# Fitting a small helical binder to a DnaA N-terminal domain

A protein surface that mixes aromatic rings with amides and acids poses an awkward chemical problem: a partner has to cover the greasy parts without stranding the polar ones away from water. The site here, on a DnaA N-terminal domain-containing protein from Bacillaceae, was such a surface.

Target sequence: MKEDISEDIYKEIDEARILKALKDGNQKDALILFKYSSLSKEEFDKLLEKINSESQLDRTQLQSSDIWNQVLNIISSKVSSPTYEAWFEKTKGGFLGDSLIIFSKNHFQRDWLEVQYQDLISDIVKQITGKVYKINILTEQKW

Starting binder, 65 residues: SKSIKELAEQFLEKVIKKGLSSREAVFAAKAFGKFLKEKFPNSSQEVSDRQEALLLKLFEYYANQ

Predicted complex (target, then binder):
Amino acid sequence: MKEDISEDIYKEIDEARILKALKDGNQKDALILFKYSSLSKEEFDKLLEKINSESQLDRTQLQSSDIWNQVLNIISSKVSSPTYEAWFEKTKGGFLGDSLIIFSKNHFQRDWLEVQYQDLISDIVKQITGKVYKINILTEQKW
Amino acid sequence: SKSIKELAEQFLEKVIKKGLSSREAVFAAKAFGKFLKEKFPNSSQEVSDRQEALLLKLFEYYANQ
């Protein structure tokens, strides 16, 4: 009998590896595994929710989208309206340990934010939270 | 000599014609912005406006790929 290898099986393997890295506190490994996985942002968010519902991180995860919205409000006052609408307005952000994870729609947006706005984002996040976070910009667009 | 607008339009056309990946286009656009600032040091506002317009067109182009 041939084993059927489906996208669902690959996703289960990717999910298990990401979950193990998250549970071990290996945040960098979890992000690398997610980046090269077949998972969508929504599927990764569900893994975070699962860990949060089973762990002591629940309240910090609930606050992360509010903090990102505060960051976006400050960015909107510091850049032109077309720049904010193109590069920032539709981004989603959340915190994982000492990293801020930002989701963009495509590879061009991801790369441009990384090259041109990483310092601005980091400075504003520090202003709001009092802490320097590692900025990880990811894209929903697959390779 | 060519205006800032003409240079930006030619850059966009070249990126599309050459079939640059989105990552290649980002680094090319950054280098192009440095070129414009060096070539037109007394026109900083127009350089900024033209680069912003160029980047929005590139964003739309790669978002629709």

Nothing was measured in a laboratory, so every structure and every change in binding below is a computed prediction. A script made each set of substitutions in the best binder up to that point, called the parent. The starting binder had no reliably modelled position on the target.

## 1. Positions 52, 55, 59 and 63

With glutamate 52 changed to phenylalanine, leucine 55 to threonine, phenylalanine 59 to tyrosine and alanine 63 to valine, the binder ended up with about the same predicted affinity as its parent. All four substitutions lay in its third helix. Neither version could be placed with confidence, leaving no contacts to compare, and the starting sequence remained the parent.

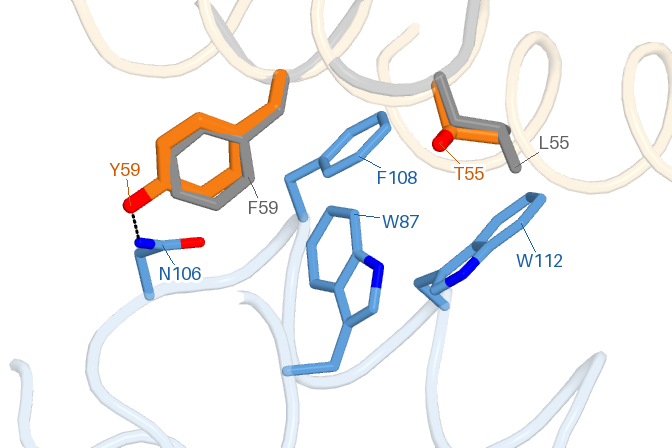
Phenylalanine 59 to tyrosine and leucine 55 to threonine, with old side chains in gray, new ones in orange, and target residues Trp87, Asn106, Phe108 and Trp112 in blue. Each close-up shows one of several predicted models, with close polar atoms joined by dashes; the discussion ignores those that don't recur across predictions.

## 2. Position 27

Following the substitution of phenylalanine 27 to leucine, the binder was predicted to bind more strongly. It now took up a defined position, with Leu27, in its second helix, just grazing the target's Val115. The smaller side chain may have let the helix settle, though so light a contact hardly explained the gain. This design became the parent.

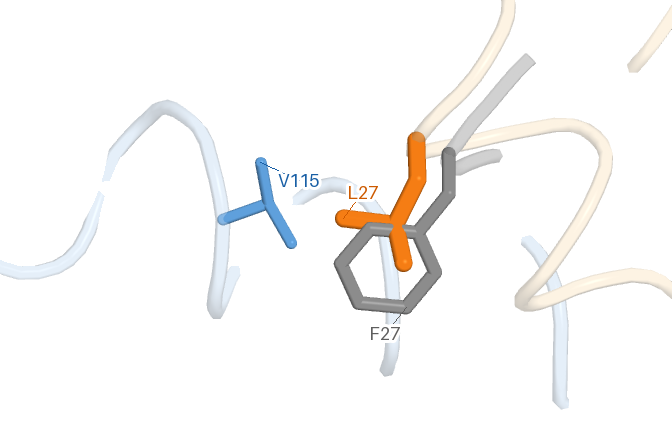
Phenylalanine 27 to leucine, beside the target's Val115.

## 3. Positions 26, 52, 59 and 63

The variant combining valine 26 to leucine, glutamate 52 to arginine, phenylalanine 59 to leucine and alanine 63 to arginine was computed to engage the target far less strongly than the parent did.

In the parent, Val26 nestled among the target's Phe108, Asp111, Trp112 and Val115, while Glu52 hydrogen-bonded to target residues Ser80 and Thr83. The binder's Phe59 lay against the target's Trp87, Asn106 and Gln109, and its Ala63 brushed that same asparagine. The variant had no dependable placement. Crowding at 26 or charge reversal at 52 could have contributed, but neither was tested alone. The design was dropped.

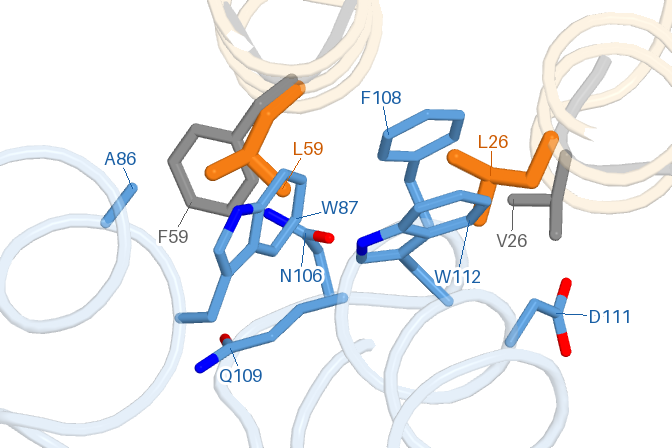
Phenylalanine 59 to leucine and valine 26 to leucine, with target residues including Trp87, Phe108, Asp111 and Trp112.

## 4. Positions 52, 55, 56 and 59

Changing glutamate 52 to asparagine, leucine 55 to tryptophan, leucine 56 to valine and phenylalanine 59 to leucine greatly weakened predicted binding. The parent's Leu55 had rested against two target tryptophans, Trp87 and Trp112, and a third bulky ring system may not have fitted there. With four substitutions and no trustworthy model of the complex, the cause stayed open. The parent was kept.

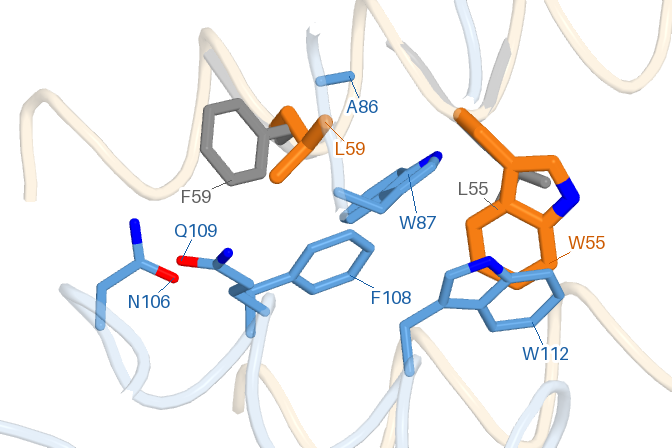
Phenylalanine 59 to leucine and leucine 55 to tryptophan, with the target's Trp87, Asn106, Phe108 and Trp112.

## 5. Position 30

With lysine 30 swapped to aspartate, the design came out as a weaker binder in the prediction. The binder's Lys30 had laid its long chain against the target's Trp112 and Val115 and hydrogen-bonded to the Val115 backbone. Aspartate is probably too short to do that packing, cannot donate such a bond, and brings negative charge toward an already acidic helix. The binder's position became uncertain, and lysine stayed.

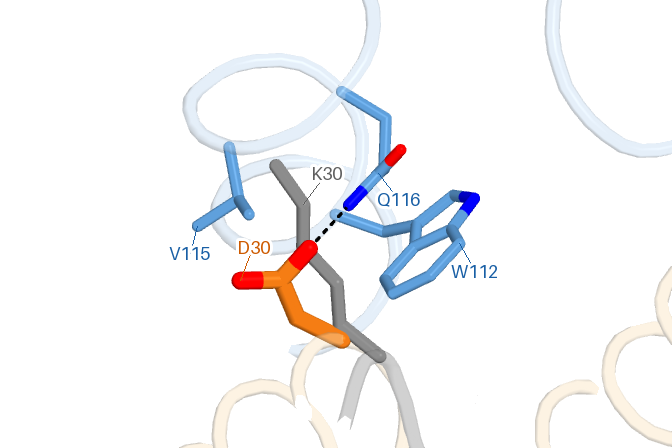
Lysine 30 to aspartate, with the target's Trp112, Val115 and Gln116.

## 6. Position 56

After the change of leucine 56 to tryptophan, the binder was expected to hold the target more weakly. Its Leu56 had only skimmed the target's Ala86, yet the tryptophan version could not be reliably placed. A light contact apparently did not mean there was room for a much larger side chain. Leucine was retained.

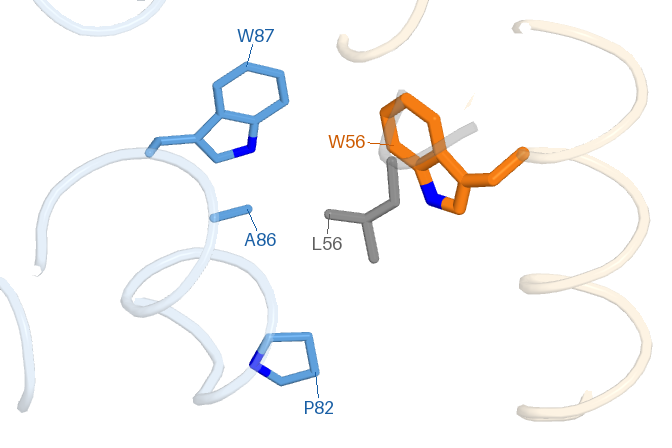
Leucine 56 to tryptophan, with the target's Pro82, Ala86 and Trp87.

## 7. Position 59

The phenylalanine 59 to glutamine variant was predicted to engage the target far more strongly than the parent did. Like phenylalanine, Gln59 lay against the target's Trp87 and Asn106, but it touched Phe108 instead of Gln109 and added a hydrogen bond to Asn106. A slender, flexible side chain plausibly suited this partly aromatic, partly polar spot better than a rigid ring.

Elsewhere, the binder's Glu52 traded a hydrogen bond with the target's Ser80 for one with Trp87, while the binder's Ser22 and Arg23 backbone lost theirs to the target's Asp111. This design became the parent.

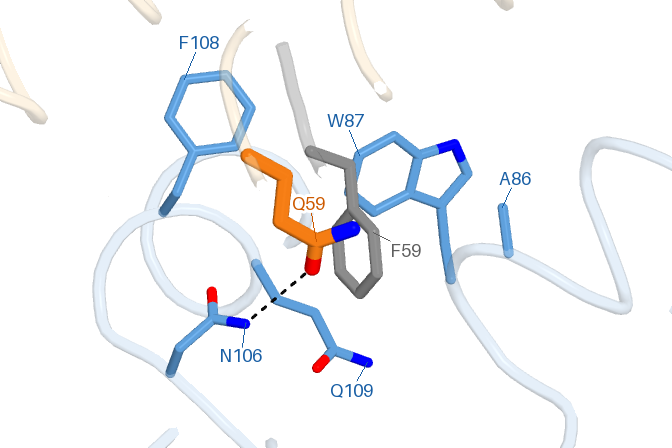
Phenylalanine 59 to glutamine, among the target's Trp87, Asn106, Phe108 and Gln109.

## 8. Position 59

Changing glutamine 59 to alanine sharply weakened modelled binding. Ala59 still touched the target's Trp87 and Phe108 but lost both the packing and the hydrogen bond with Asn106. A new hydrogen bond from the binder's Ser22 to the target's Phe108 backbone did not make up the difference. Reaching Asn106 seemed to matter, and glutamine stayed.

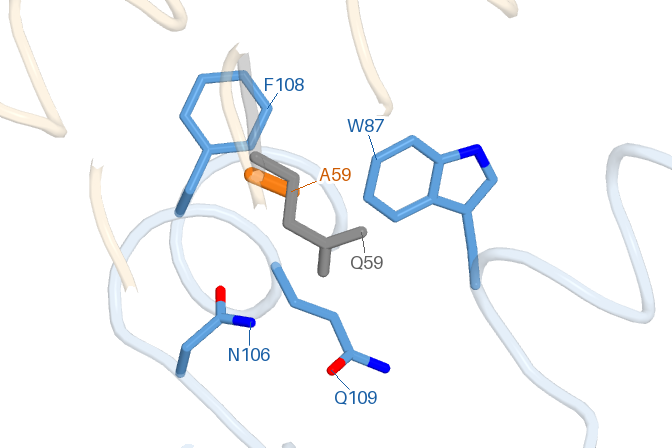
Glutamine 59 to alanine, with the target's Trp87, Asn106, Phe108 and Gln109.

## 9. Position 26

With valine 26 swapped to alanine, the design ended up a far stronger predicted binder. Ala26 kept the same target neighbours as valine: Phe108, Asp111, Trp112 and Val115. The difference appeared one helical turn away, where the binder's Ser22 gained hydrogen bonds to the target's Asp111 and to the backbones of His107 and Phe108.

Trimming the branched side chain may have let the second helix sit closer, and alanine also favors helix formation more than valine does. This design became the parent.

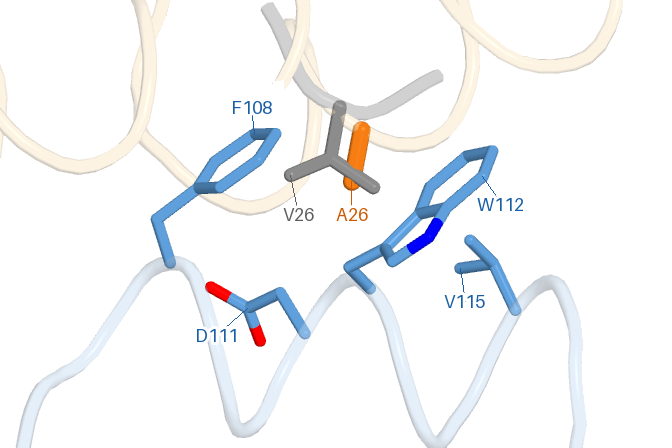
Valine 26 to alanine, among the target's Phe108, Asp111, Trp112 and Val115.

## 10. Position 27

Following the substitution of leucine 27 to tyrosine, computed binding was about as strong as before. Both side chains leaned on the target's Val115. A ring was thus tolerated here, at least in this parent, so the earlier gain from replacing phenylalanine was probably not a simple rule about size. Leucine was kept.

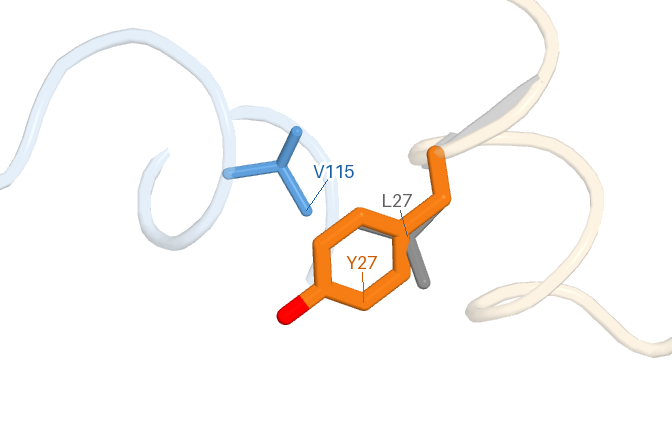
Leucine 27 to tyrosine, beside the target's Val115.

## 11. Position 59

The glutamine 59 to methionine variant was modelled as engaging the target about as strongly as the parent did. Met59 touched the target's Trp87 and Asn106 but gave up the Phe108 contact and the hydrogen bond to Asn106. Since methionine resembles glutamine in length and flexibility, shape may have mattered more than that bond, although a new hydrogen bond from the binder's Ala63 backbone to the target's Gln141 could have compensated. The parent was unchanged.

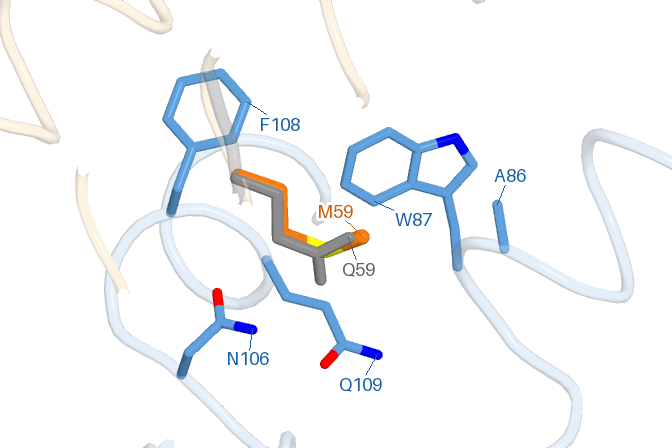
Glutamine 59 to methionine, with target residues including Trp87, Asn106 and Phe108.

## 12. Position 62

Changing tyrosine 62 to glutamine weakened predicted binding. Near the end of the third helix, Tyr62 had rested on the target's Phe108 and made a backbone hydrogen bond to Gln141. Glutamine kept the first contact but lost the second, and the binder's Ala26 also parted from Phe108. A polar amide was probably a poorer cover for that ring. Tyrosine stayed.

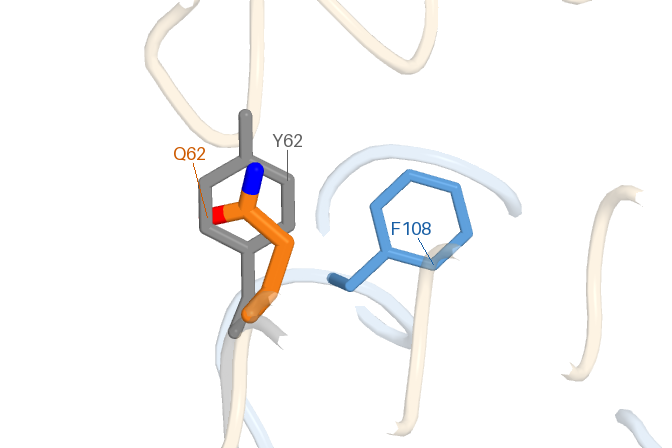
Tyrosine 62 to glutamine, beside the target's Phe108.

## 13. Positions 51, 55, 56 and 58

With glutamine 51 changed to arginine, leucine 55 to lysine, leucine 56 to isoleucine and leucine 58 to threonine, the binder ended up with far lower predicted affinity. The parent's Leu55 had contacted the target's Trp87, Phe108 and Trp112, and its Leu58 had also covered Phe108, whereas its Gln51 and Leu56 made only glancing contacts.

The variant found no convincing position. Putting charged and polar groups against the aromatic patch was a likely cause, though no single substitution could be blamed. None was carried forward.

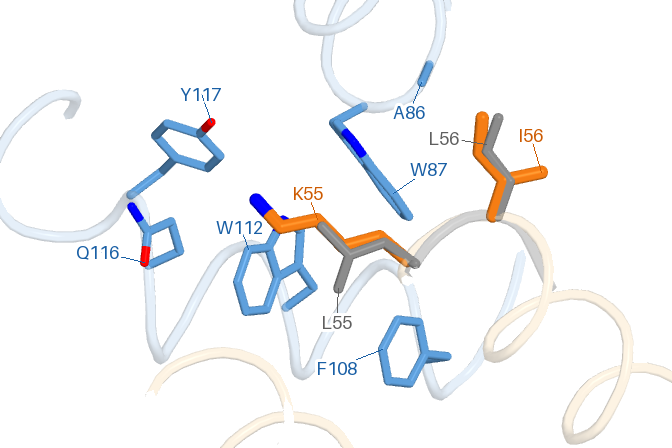
Leucine 55 to lysine and leucine 56 to isoleucine, with target residues including Ala86, Trp87, Phe108 and Trp112.

## 14. Position 62

After the change of tyrosine 62 to isoleucine, the binder was expected to bind about as well as before. Ile62 lay against the target's Phe108, and the same contacts disappeared as with glutamine: the hydrogen bond to the target's Gln141, and the touch between the binder's Ala26 and Phe108. Those losses therefore seemed affordable, pointing to hydrophobic character as the useful property at 62. The parent was kept.

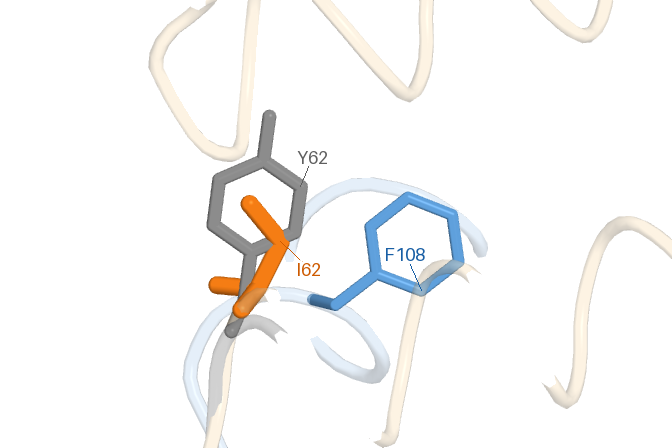
Tyrosine 62 to isoleucine, beside the target's Phe108.

## 15. Position 59

The glutamine 59 to phenylalanine variant was computed to engage the target far less strongly than the parent did. Restoring the original ring replaced glutamine's fit against the target's Trp87, Asn106 and Phe108 with a complex too uncertain to interpret. The preference seen in design 7 held even with alanine at binder position 26, and glutamine remained.

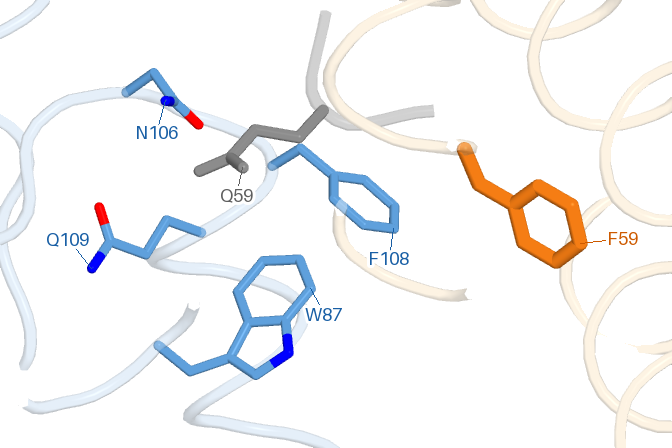
Glutamine 59 to phenylalanine, with the target's Trp87, Asn106, Phe108 and Gln109.

## 16. Position 55

Changing leucine 55 to tyrosine greatly weakened modelled binding. Tyr55 still met the target's Trp87 and Trp112 but lost Phe108, while the binder's Ala63 gained contact with the target's Asn106. Compact, branched leucine seemed to fit among the three rings in a way that a longer, flat side chain with a polar tip could not. Leucine stayed.

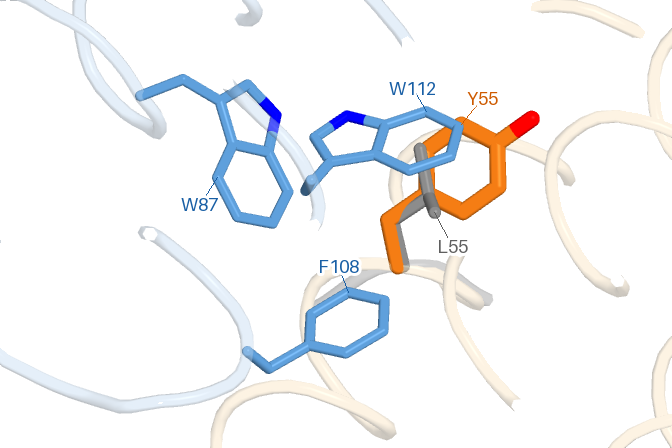
Leucine 55 to tyrosine, among the target's Trp87, Phe108 and Trp112.

## 17. Positions 3, 52, 62 and 63

Following the substitutions of serine 3 to glutamate, glutamate 52 to leucine, tyrosine 62 to phenylalanine and alanine 63 to asparagine, the binder was predicted to bind more strongly.

Leu52 replaced glutamate's hydrogen bond to the target's Trp87 with nonpolar packing against Pro82 and Trp87. The binder's Phe62 stayed on the target's Phe108 without the backbone bond to Gln141, and its Asn63 settled against the target's Asn106, which alanine had only brushed. Position 3, in the first helix, made no lasting target contact either way. The binder's Ser22 lost touch with the target's His107, as did its Ala26 with Phe108.

The added packing may have outweighed these losses, but the credit belonged to the group. All four substitutions were kept.

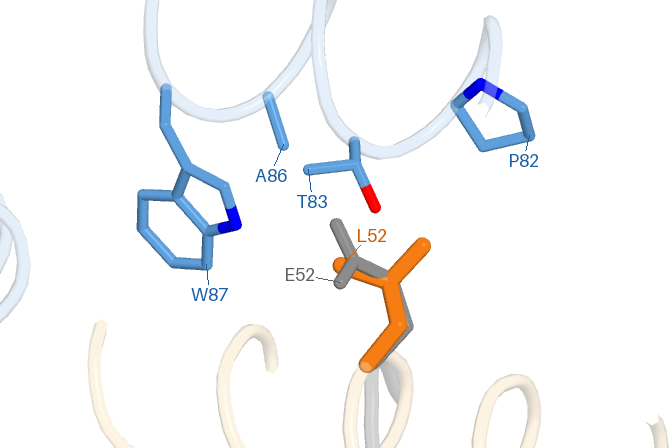
Glutamate 52 to leucine, with the target's Pro82, Thr83, Ala86 and Trp87.

## The resulting binder

Design 17 was the best overall, with a confidently modelled interface and far stronger predicted binding than the start. It carried Glu3, Ala26, Leu27, Leu52, Gln59, Phe62 and Asn63.

Final sequence: SKEIKELAEQFLEKVIKKGLSSREAALAAKAFGKFLKEKFPNSSQEVSDRQLALLLKLQEYFNNQ

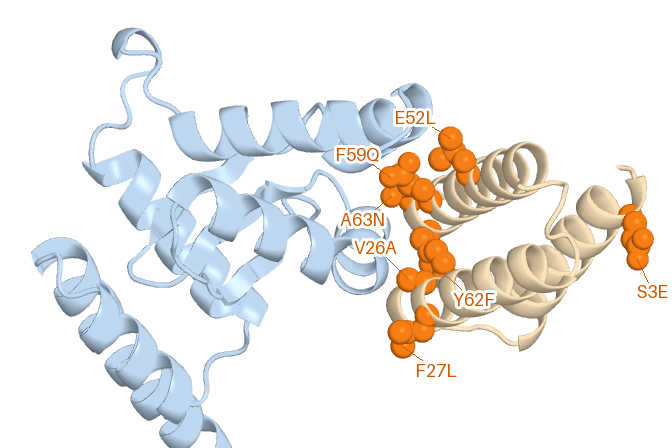
The whole final complex, with the target in pale blue, the binder in pale orange, and side chains that differ from the start as orange spheres.

## What this target wants from a binder

The predictions favored a third helix that covered the target's Trp87, Phe108 and Trp112 with well-fitted hydrophobic side chains. The binder's Leu55 touched all three, supported by leucines at 52, 56 and 58. Position 62 accepted tyrosine or isoleucine, and phenylalanine within a group of substitutions. Position 59 called for a long, flexible side chain that reached the target's Asn106, with glutamine and methionine performing alike.

On the second helix, the models favored a small alanine at 26, leucine or tyrosine at 27, and lysine at 30 reaching the target's Val115 backbone. The binder's Ser22 and Arg23 met the acidic part of the site, hydrogen-bonding to the target's Asp111, with the arginine also forming salt bridges to Asp111 and Glu114. Neither was varied, so their importance was inferred from contacts alone.

The substitutions to avoid, by these predictions, were aspartate at 30, tyrosine at 55, tryptophan at 56, alanine or phenylalanine at 59, and glutamine at 62. Although the site was rich in aromatic rings, its centre appeared to prefer side chains that fitted between them over additional rings.